# Side-chain replacements in a nanobody against a bacterial SCP orthologue domain

The target was a bacterial SCP orthologue domain-containing protein from the Terrabacteria group.

Target sequence: MARAKIPDEVGGPATRAAVAGGADRETTATAVRYLLQLLAERAPGNTVEVRVPPFGAVQCIPGPRHTRGTPPNVIETDAATWLSLASGGTTWEEGVASGRIHASGQRASLEGLVPLRY

Starting nanobody, numbered sequentially: EVQLLESGGGEVQPGGSLRLSCAASGFTFSKAWMSWYRQAPGKQREWVSVILDSNRPYYAESVKGRFTISRDNAKNTLYLQMSSLRAEDTAVYYCARDDGFFFVGGEESWGQGTLVTVKP

In silico complex, binder last:
Amino acid sequence: MARAKIPDEVGGPATRAAVAGGADRETTATAVRYLLQLLAERAPGNTVEVRVPPFGAVQCIPGPRHTRGTPPNVIETDAATWLSLASGGTTWEEGVASGRIHASGQRASLEGLVPLRY
Amino acid sequence: EVQLLESGGGEVQPGGSLRLSCAASGFTFSKAWMSWYRQAPGKQREWVSVILDSNRPYYAESVKGRFTISRDNAKNTLYLQMSSLRAEDTAVYYCARDDGFFFVGGEESWGQGTLVTVKP
Repeated sequence: MARAKIPDEVGGPATRAAVAGGADRETTATAVRYLLQLLAERAPGNTVEVRVPPFGAVQCIPGPRHTRGTPPNVIETDAATWLSLASGGTTWEEGVASGRIHASGQRASLEGLVPLRY
Repeated sequence: EVQLLESGGGEVQPGGSLRLSCAASGFTFSKAWMSWYRQAPGKQREWVSVILDSNRPYYAESVKGRFTISRDNAKNTLYLQMSSLRAEDTAVYYCARDDGFFFVGGEESWGQGTLVTVKP
């Protein structure tokens, strides 16, 4: 079943609540997914896959189309780290240095794309 | 057509163990995110665990240290090893398949469920 886009009037408040702390699981899931949606809208493309399990993933960032034999570019992190990156609580460099972000591939970076405006 | 068939549920004493299985067909199992969810009577379905195509597992806080998710790509089978079971773990457990792309073209598929009862 395909999922619908999250409207700003739902995603914005969920994000603000989740970033503030203490949000329930449903609110956190909405925030994570909304922020992934905003990332994909800000940097549309299929070059990098950003994964925030268990809530979801998006492809983003313009670049060459996947060619045969080219390794995928993957960024994987947990919800808390994703919320912190997206809100500006953690820079991309700090997140990678901390070991909380698993980045694989030459183009697997969100530098300059976070924080997001929500 | 995607099919997900759970098995291994049953009755168990508190502190006991069970292993759930989910036989999968109709998709490329090795490339899917595979999840377990559960639904207790009168409650909403809640996420329990996911294992990504990278074989990296993630868990809900309520089950960390007690449950282990795993996959066997050769057998197209997902597992959940449950130990130190508690009364609050009583629920119908569902296997779920996800393609990882929840916005555009993303899809979820669900099994029929298997009942786990932890008797007092």

All structures and binding effects described here were predicted by computation, and none was measured.

(1) The first mutant combined W33L in CDR1 with F101W in CDR3. W33 had rested against target R51, P53, G56 and A57, and F101 against target E49, V58 and Q59. The mutant was expected to bind far less tightly than the starting nanobody, which remained the working design. It could not be placed reliably on the target. Leucine may have covered too little surface, or the new tryptophan may have been too bulky.

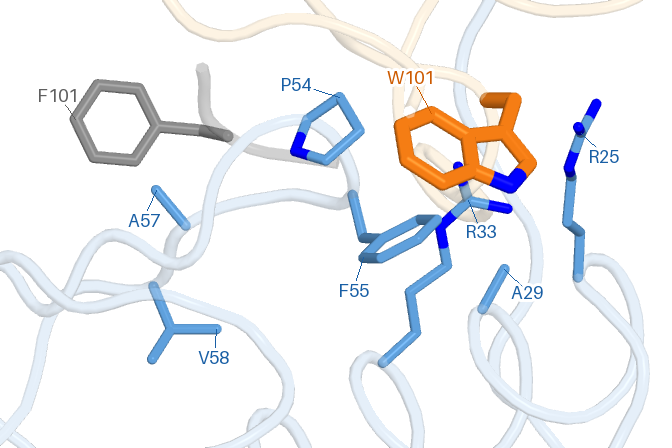
F101W near target R33, A57 and V58, with the old side chain gray, the new one orange and target residues blue. The close-ups each come from a single predicted structure, whose polar contacts are dashed; only those that persist from model to model count as bonds in the text.

(2) V50Y enlarged a CDR2 valine touching target P54, and G106L replaced a CDR3 glycine that grazed target R3. This binder was predicted to bind far less avidly than the working design. No dependable binding geometry emerged. Tyrosine may have crowded the proline, or leucine restricted the loop.

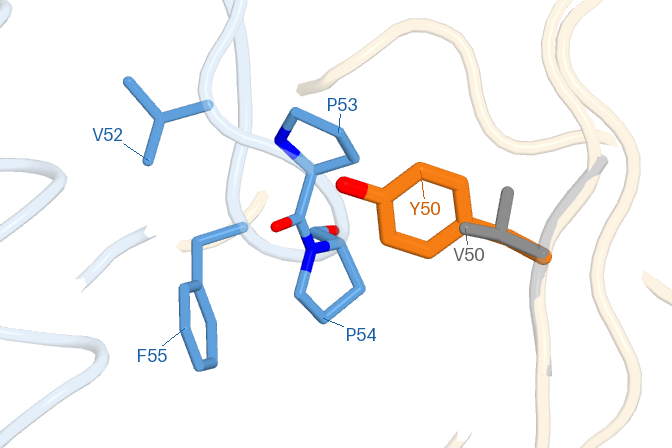
V50Y beside target P53, P54 and F55.

(3) F102R and G106P both altered CDR3, where F102 had lain against target R33 and G56, and G106 had brushed target R3. Judged against the working design, the pair conferred essentially no change in predicted binding and was not kept. Neither new residue held a steady contact, which suggested that the contacts of the phenyl ring were dispensable.

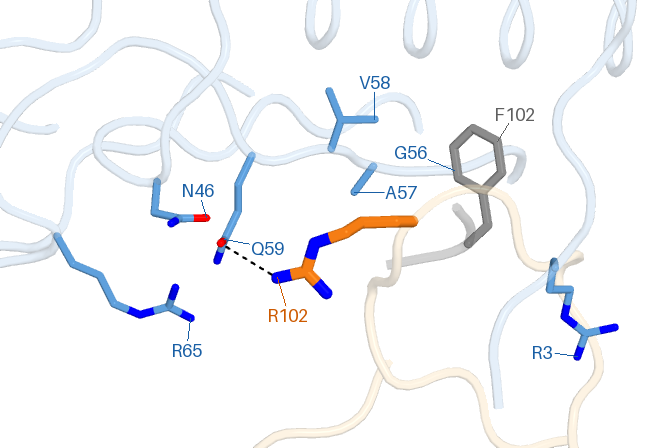
F102R with target R3, G56 and A57.

(4) W33Q removed the ring lying over target R51 and P53. In CDR2, R56N replaced an arginine that formed a salt bridge with target E76 and touched target H102. The pair was predicted to reduce affinity greatly, and no trustworthy complex was found. The smaller, neutral amides probably sacrificed both aromatic packing and charge pairing.

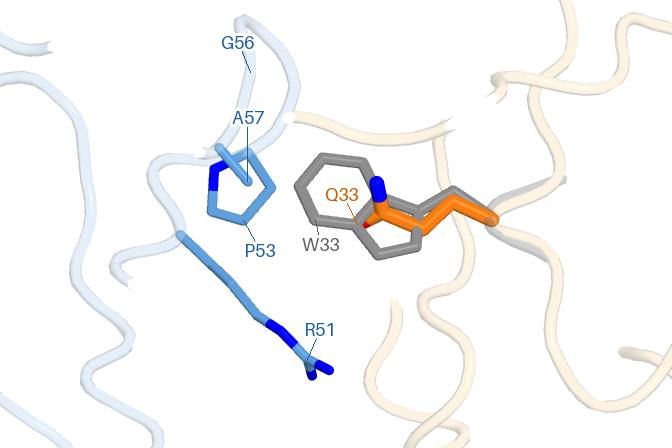
W33Q with target R51, P53, G56 and A57.

(5) F102R, at the position facing target R33 and G56, was next paired with E108R, at a CDR3 glutamate that skimmed target R3. Versus the working design, this mutant was predicted to be much the stronger binder, and both replacements were carried forward.

The nanobody shifted. R102 formed a salt bridge with target E49, lay against target G56 and A57, and made backbone hydrogen bonds with target R3 and A57. Binder F103 gained target E49 and A57, while F101 lost target E49 and V58, and W33 lost target A57. The new polar bonds may have outweighed repulsion between R102 and target R51, and between R108 and target R33. Since F102R had brought no gain alongside G106P, it could not take sole credit.

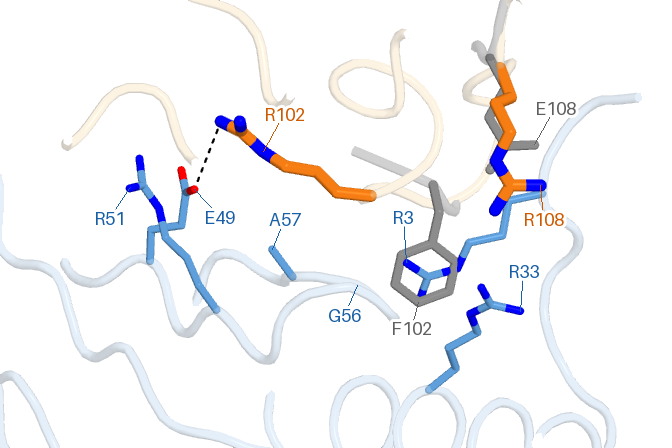
F102R and E108R with target R3, R33, E49, R51 and A57.

(6) D53Y replaced the CDR2 aspartate paired with target R51, and R102Y the arginine paired with target E49. Calculations indicated that this strongly disfavored complex formation relative to the working design. No reliable arrangement was obtained. Neutral tyrosines could supply neither salt bridge, although the cost of each loss could not be separated.

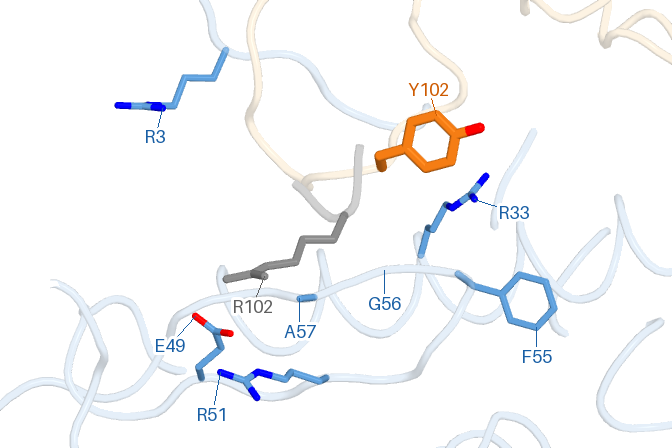
R102Y with target R3, E49 and R51.

(7) R102Y, again removing the partner of target E49, was combined with F101L, at a ring that now leaned on target R3. The mutant was expected to bind far less tightly than the working design. In a shifted complex, L101 touched target A57 and V58, while Y102 lay against target R3 and kept a backbone hydrogen bond to it. Binder F103 exchanged target E49 and A57 for R33. Losing a ring and a salt bridge together may have cost more than the new packing returned.

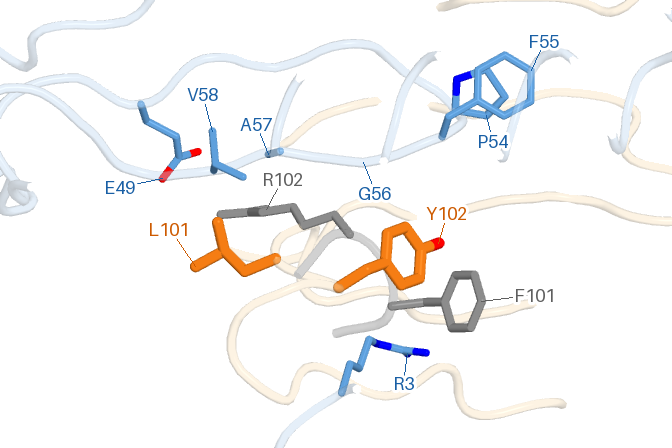
R102Y and F101L with target R3, E49, A57 and V58.

(8) D53E lengthened the acid paired with target R51, and E107W replaced a CDR3 residue touching target A2. This binder was predicted to bind far less avidly than the working design, and its position was uncertain. The extra methylene may have misaligned the salt bridge, or the indole may not have fitted.

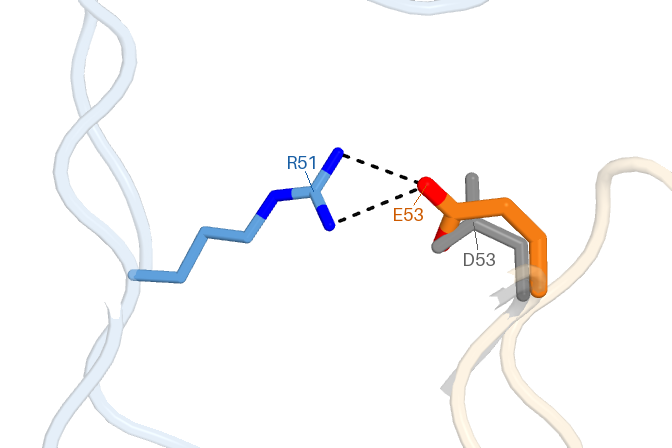
D53E beside target R51.

(9) W33V shrank the residue covering target R51 and P53, while G105Y replaced a CDR3 glycine whose backbone hydrogen-bonded to that of target R3. Judged against the working design, the pair conferred greatly diminished binding in the calculations. With no credible complex to inspect, lost packing and a distorted loop were both plausible causes.

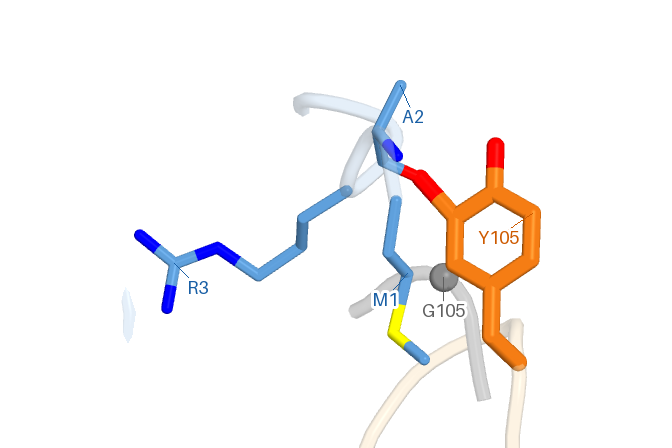
G105Y near target M1, A2 and R3.

(10) L52R placed a charge where a CDR2 leucine had touched target P53 and E76, and R102K changed the partner of target E49. The pair was predicted to reduce affinity sharply, and no well-defined complex resulted. Arginine may have suited the nonpolar proline poorly, and lysine, though still positive, lacked arginine's broad hydrogen-bonding group.

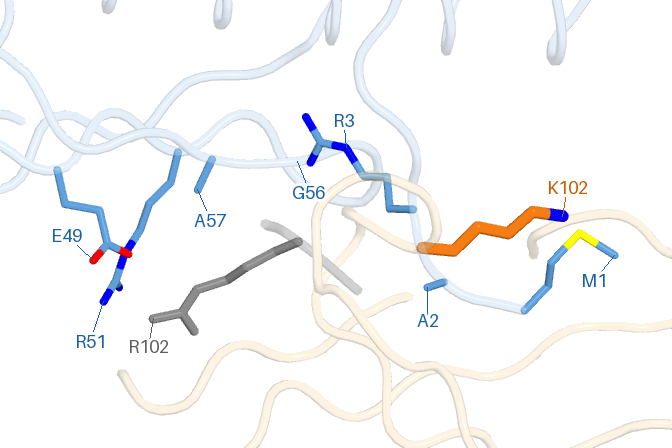
R102K with target R3, E49 and A57.

(11) D53W removed the acid facing target R51. Y58V removed a CDR2 ring that lay against target P53 and E76 and hydrogen-bonded to the latter. Versus the working design, the mutant was computed to be much the weaker binder. Its contacts could not be assigned, but the loss of both polar interactions was a likely cause.

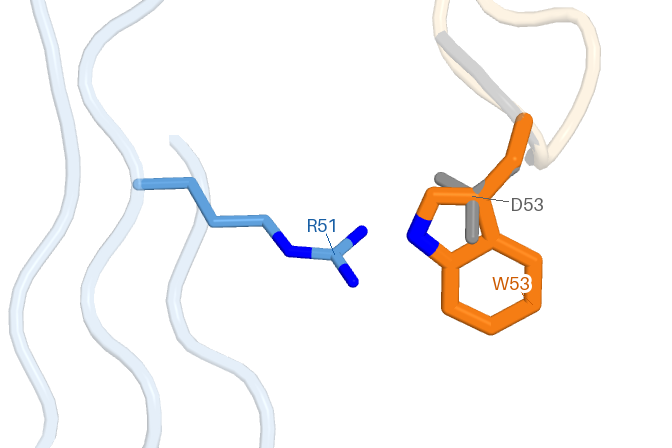
D53W beside target R51.

(12) S54R replaced a CDR2 serine in marginal contact with target E76, and G105M the glycine bonded to the backbone of target R3. Calculations indicated that the pair strongly disfavored complex formation, and gave no convincing placement. The loop may have needed glycine's flexibility, or the added charge may have been unwelcome.

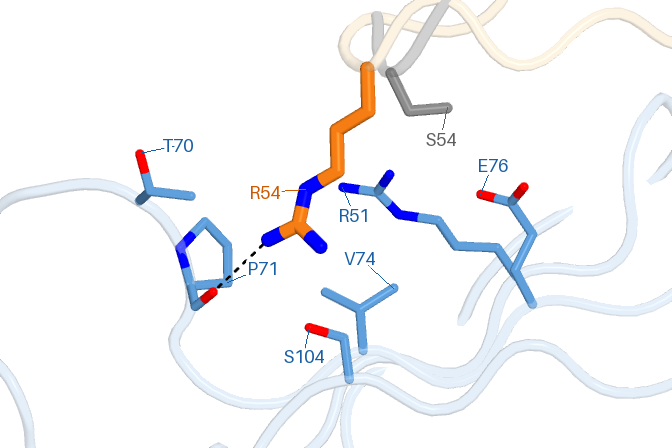
S54R with target R51, P71, V74 and E76.

(13) F103M and V104L altered neighbors in CDR3. F103 had touched target E49, A57 and V58, and V104 target A4 and K5. The mutant was expected to bind less tightly than the working design. M103 only grazed target R33, A57 and V58, L104 had no lasting contact, and binder V50 lost target P54. Looser packing probably accounted for the decline.

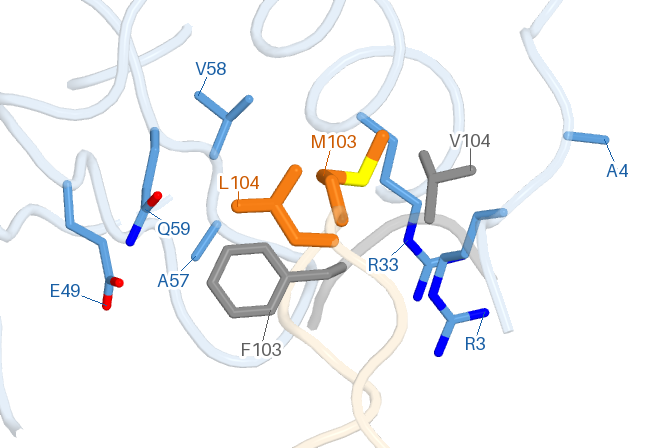
F103M and V104L with target A4, R33, A57 and V58.

(14) S54R, at the serine near target E76, was joined by F101L, at the ring against target R3. This binder was predicted to bind less avidly than the working design. R54 hydrogen-bonded to the backbone of target P71 and touched target V74, but approached the positive target R51. L101 touched target P54 and made a backbone hydrogen bond with target R3, while R102 lost its packing against target A57. Repulsion or the missing ring may have outweighed the gains.

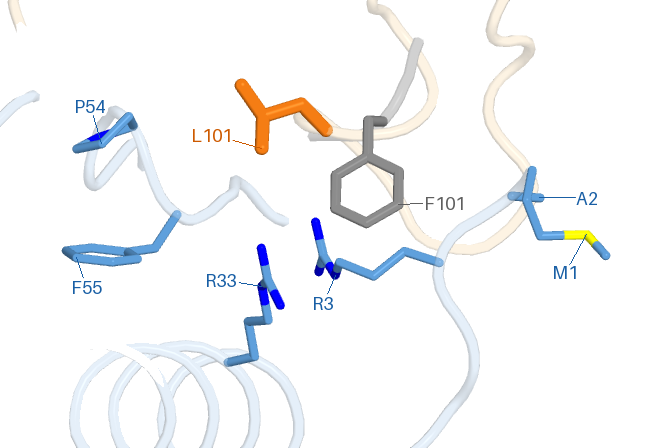
F101L with target R3, R33 and P54.

(15) R102Y, replacing the partner of target E49, was paired with V104I, at the valine against target A4 and K5. Judged against the working design, the pair conferred improved predicted binding, and both replacements were carried forward.

The nanobody shifted again. Y102 lay against target R3, with a backbone hydrogen bond to it, and I104 lightly touched target A57 and V58. Binder G100 recovered a backbone hydrogen bond with target A57, W33 regained target A57, and F101 regained target E49, although F103 lost target E49 and A57. These recovered contacts may have repaid the lost salt bridge. Given mutants 6 and 7, the value of tyrosine appeared to depend on the residues accompanying it.

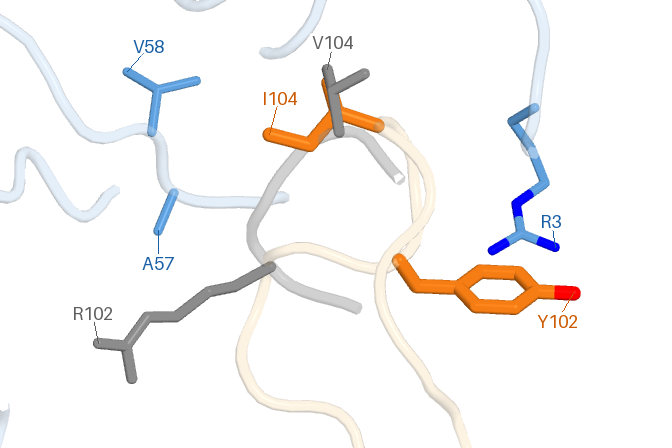
R102Y and V104I with target R3, A57 and V58.

(16) G100Y replaced the CDR3 glycine bonded to target A57, and F103Y added a hydroxyl to the ring against target R33, L36, G56 and V58. Compared with the new working design, the pair was predicted to reduce affinity greatly. Y100 kept the backbone bond and touched target G56 and A57, but Y103 retained only target V58, and Y102 no longer packed against target R3. Added bulk, or a hydroxyl in a partly nonpolar site, may have displaced the loop.

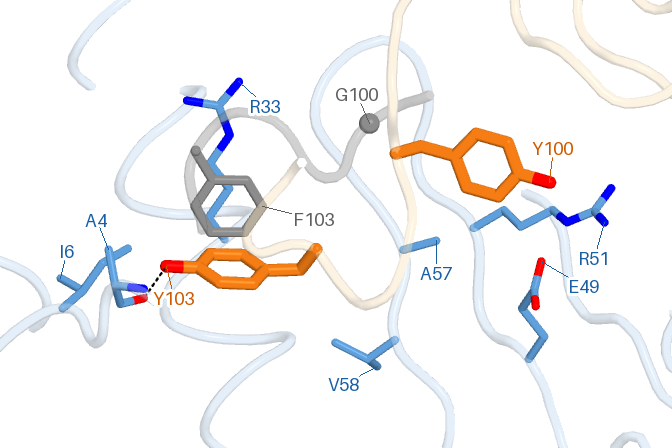
F103Y and G100Y with target R33, A57 and V58.

(17) D53E, lengthening the partner of target R51, was combined with R108I, at an arginine that now had no steady contact. Versus the working design, the mutant was predicted to be much the weaker binder. E53 kept the salt bridge and I108 made no lasting contact, yet binder F103 lost target R33 and G56. Contacts at the replaced positions did not explain so large a decline.

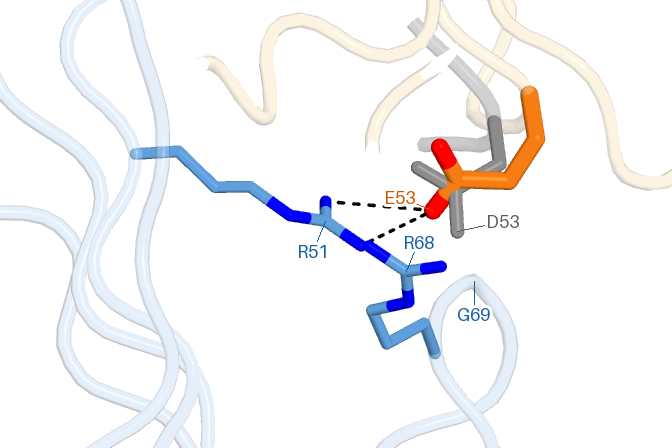
D53E with target R51, R68 and G69.

The best design was mutant 15, which differed from the start by F102Y, V104I and E108R. It was predicted to bind far better than the starting nanobody, with a confidently modelled interface.

Final sequence: EVQLLESGGGEVQPGGSLRLSCAASGFTFSKAWMSWYRQAPGKQREWVSVILDSNRPYYAESVKGRFTISRDNAKNTLYLQMSSLRAEDTAVYYCARDDGFYFIGGERSWGQGTLVTVKP

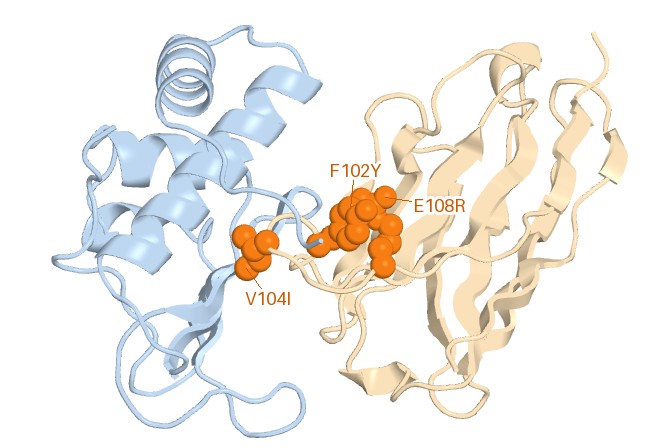
The final complex, with the target pale blue, the binder pale orange and side chains that differ from the start as orange spheres.

The predictions favored a binder that covered target P53 with W33, L52 and Y58, and target P54 with V50 and framework W47. Around this nonpolar packing, they favored an aspartate at binder position 53 for target R51, and the charge of R56 and hydroxyl of Y58 for target E76. In CDR3, they favored glycine at 100, bonded to the backbone of target A57, and phenylalanines at 101 and 103 around target V58. Position 102 was more adaptable, with tyrosine against target R3 faring best in the company of I104 and R108.

The changes to avoid, on these predictions, were shrinking W33, replacing D53, F101 or F103, putting arginine at 54, and enlarging G100 or G105. Every replacement had been made as one of a pair, so these preferences were inferred from combinations.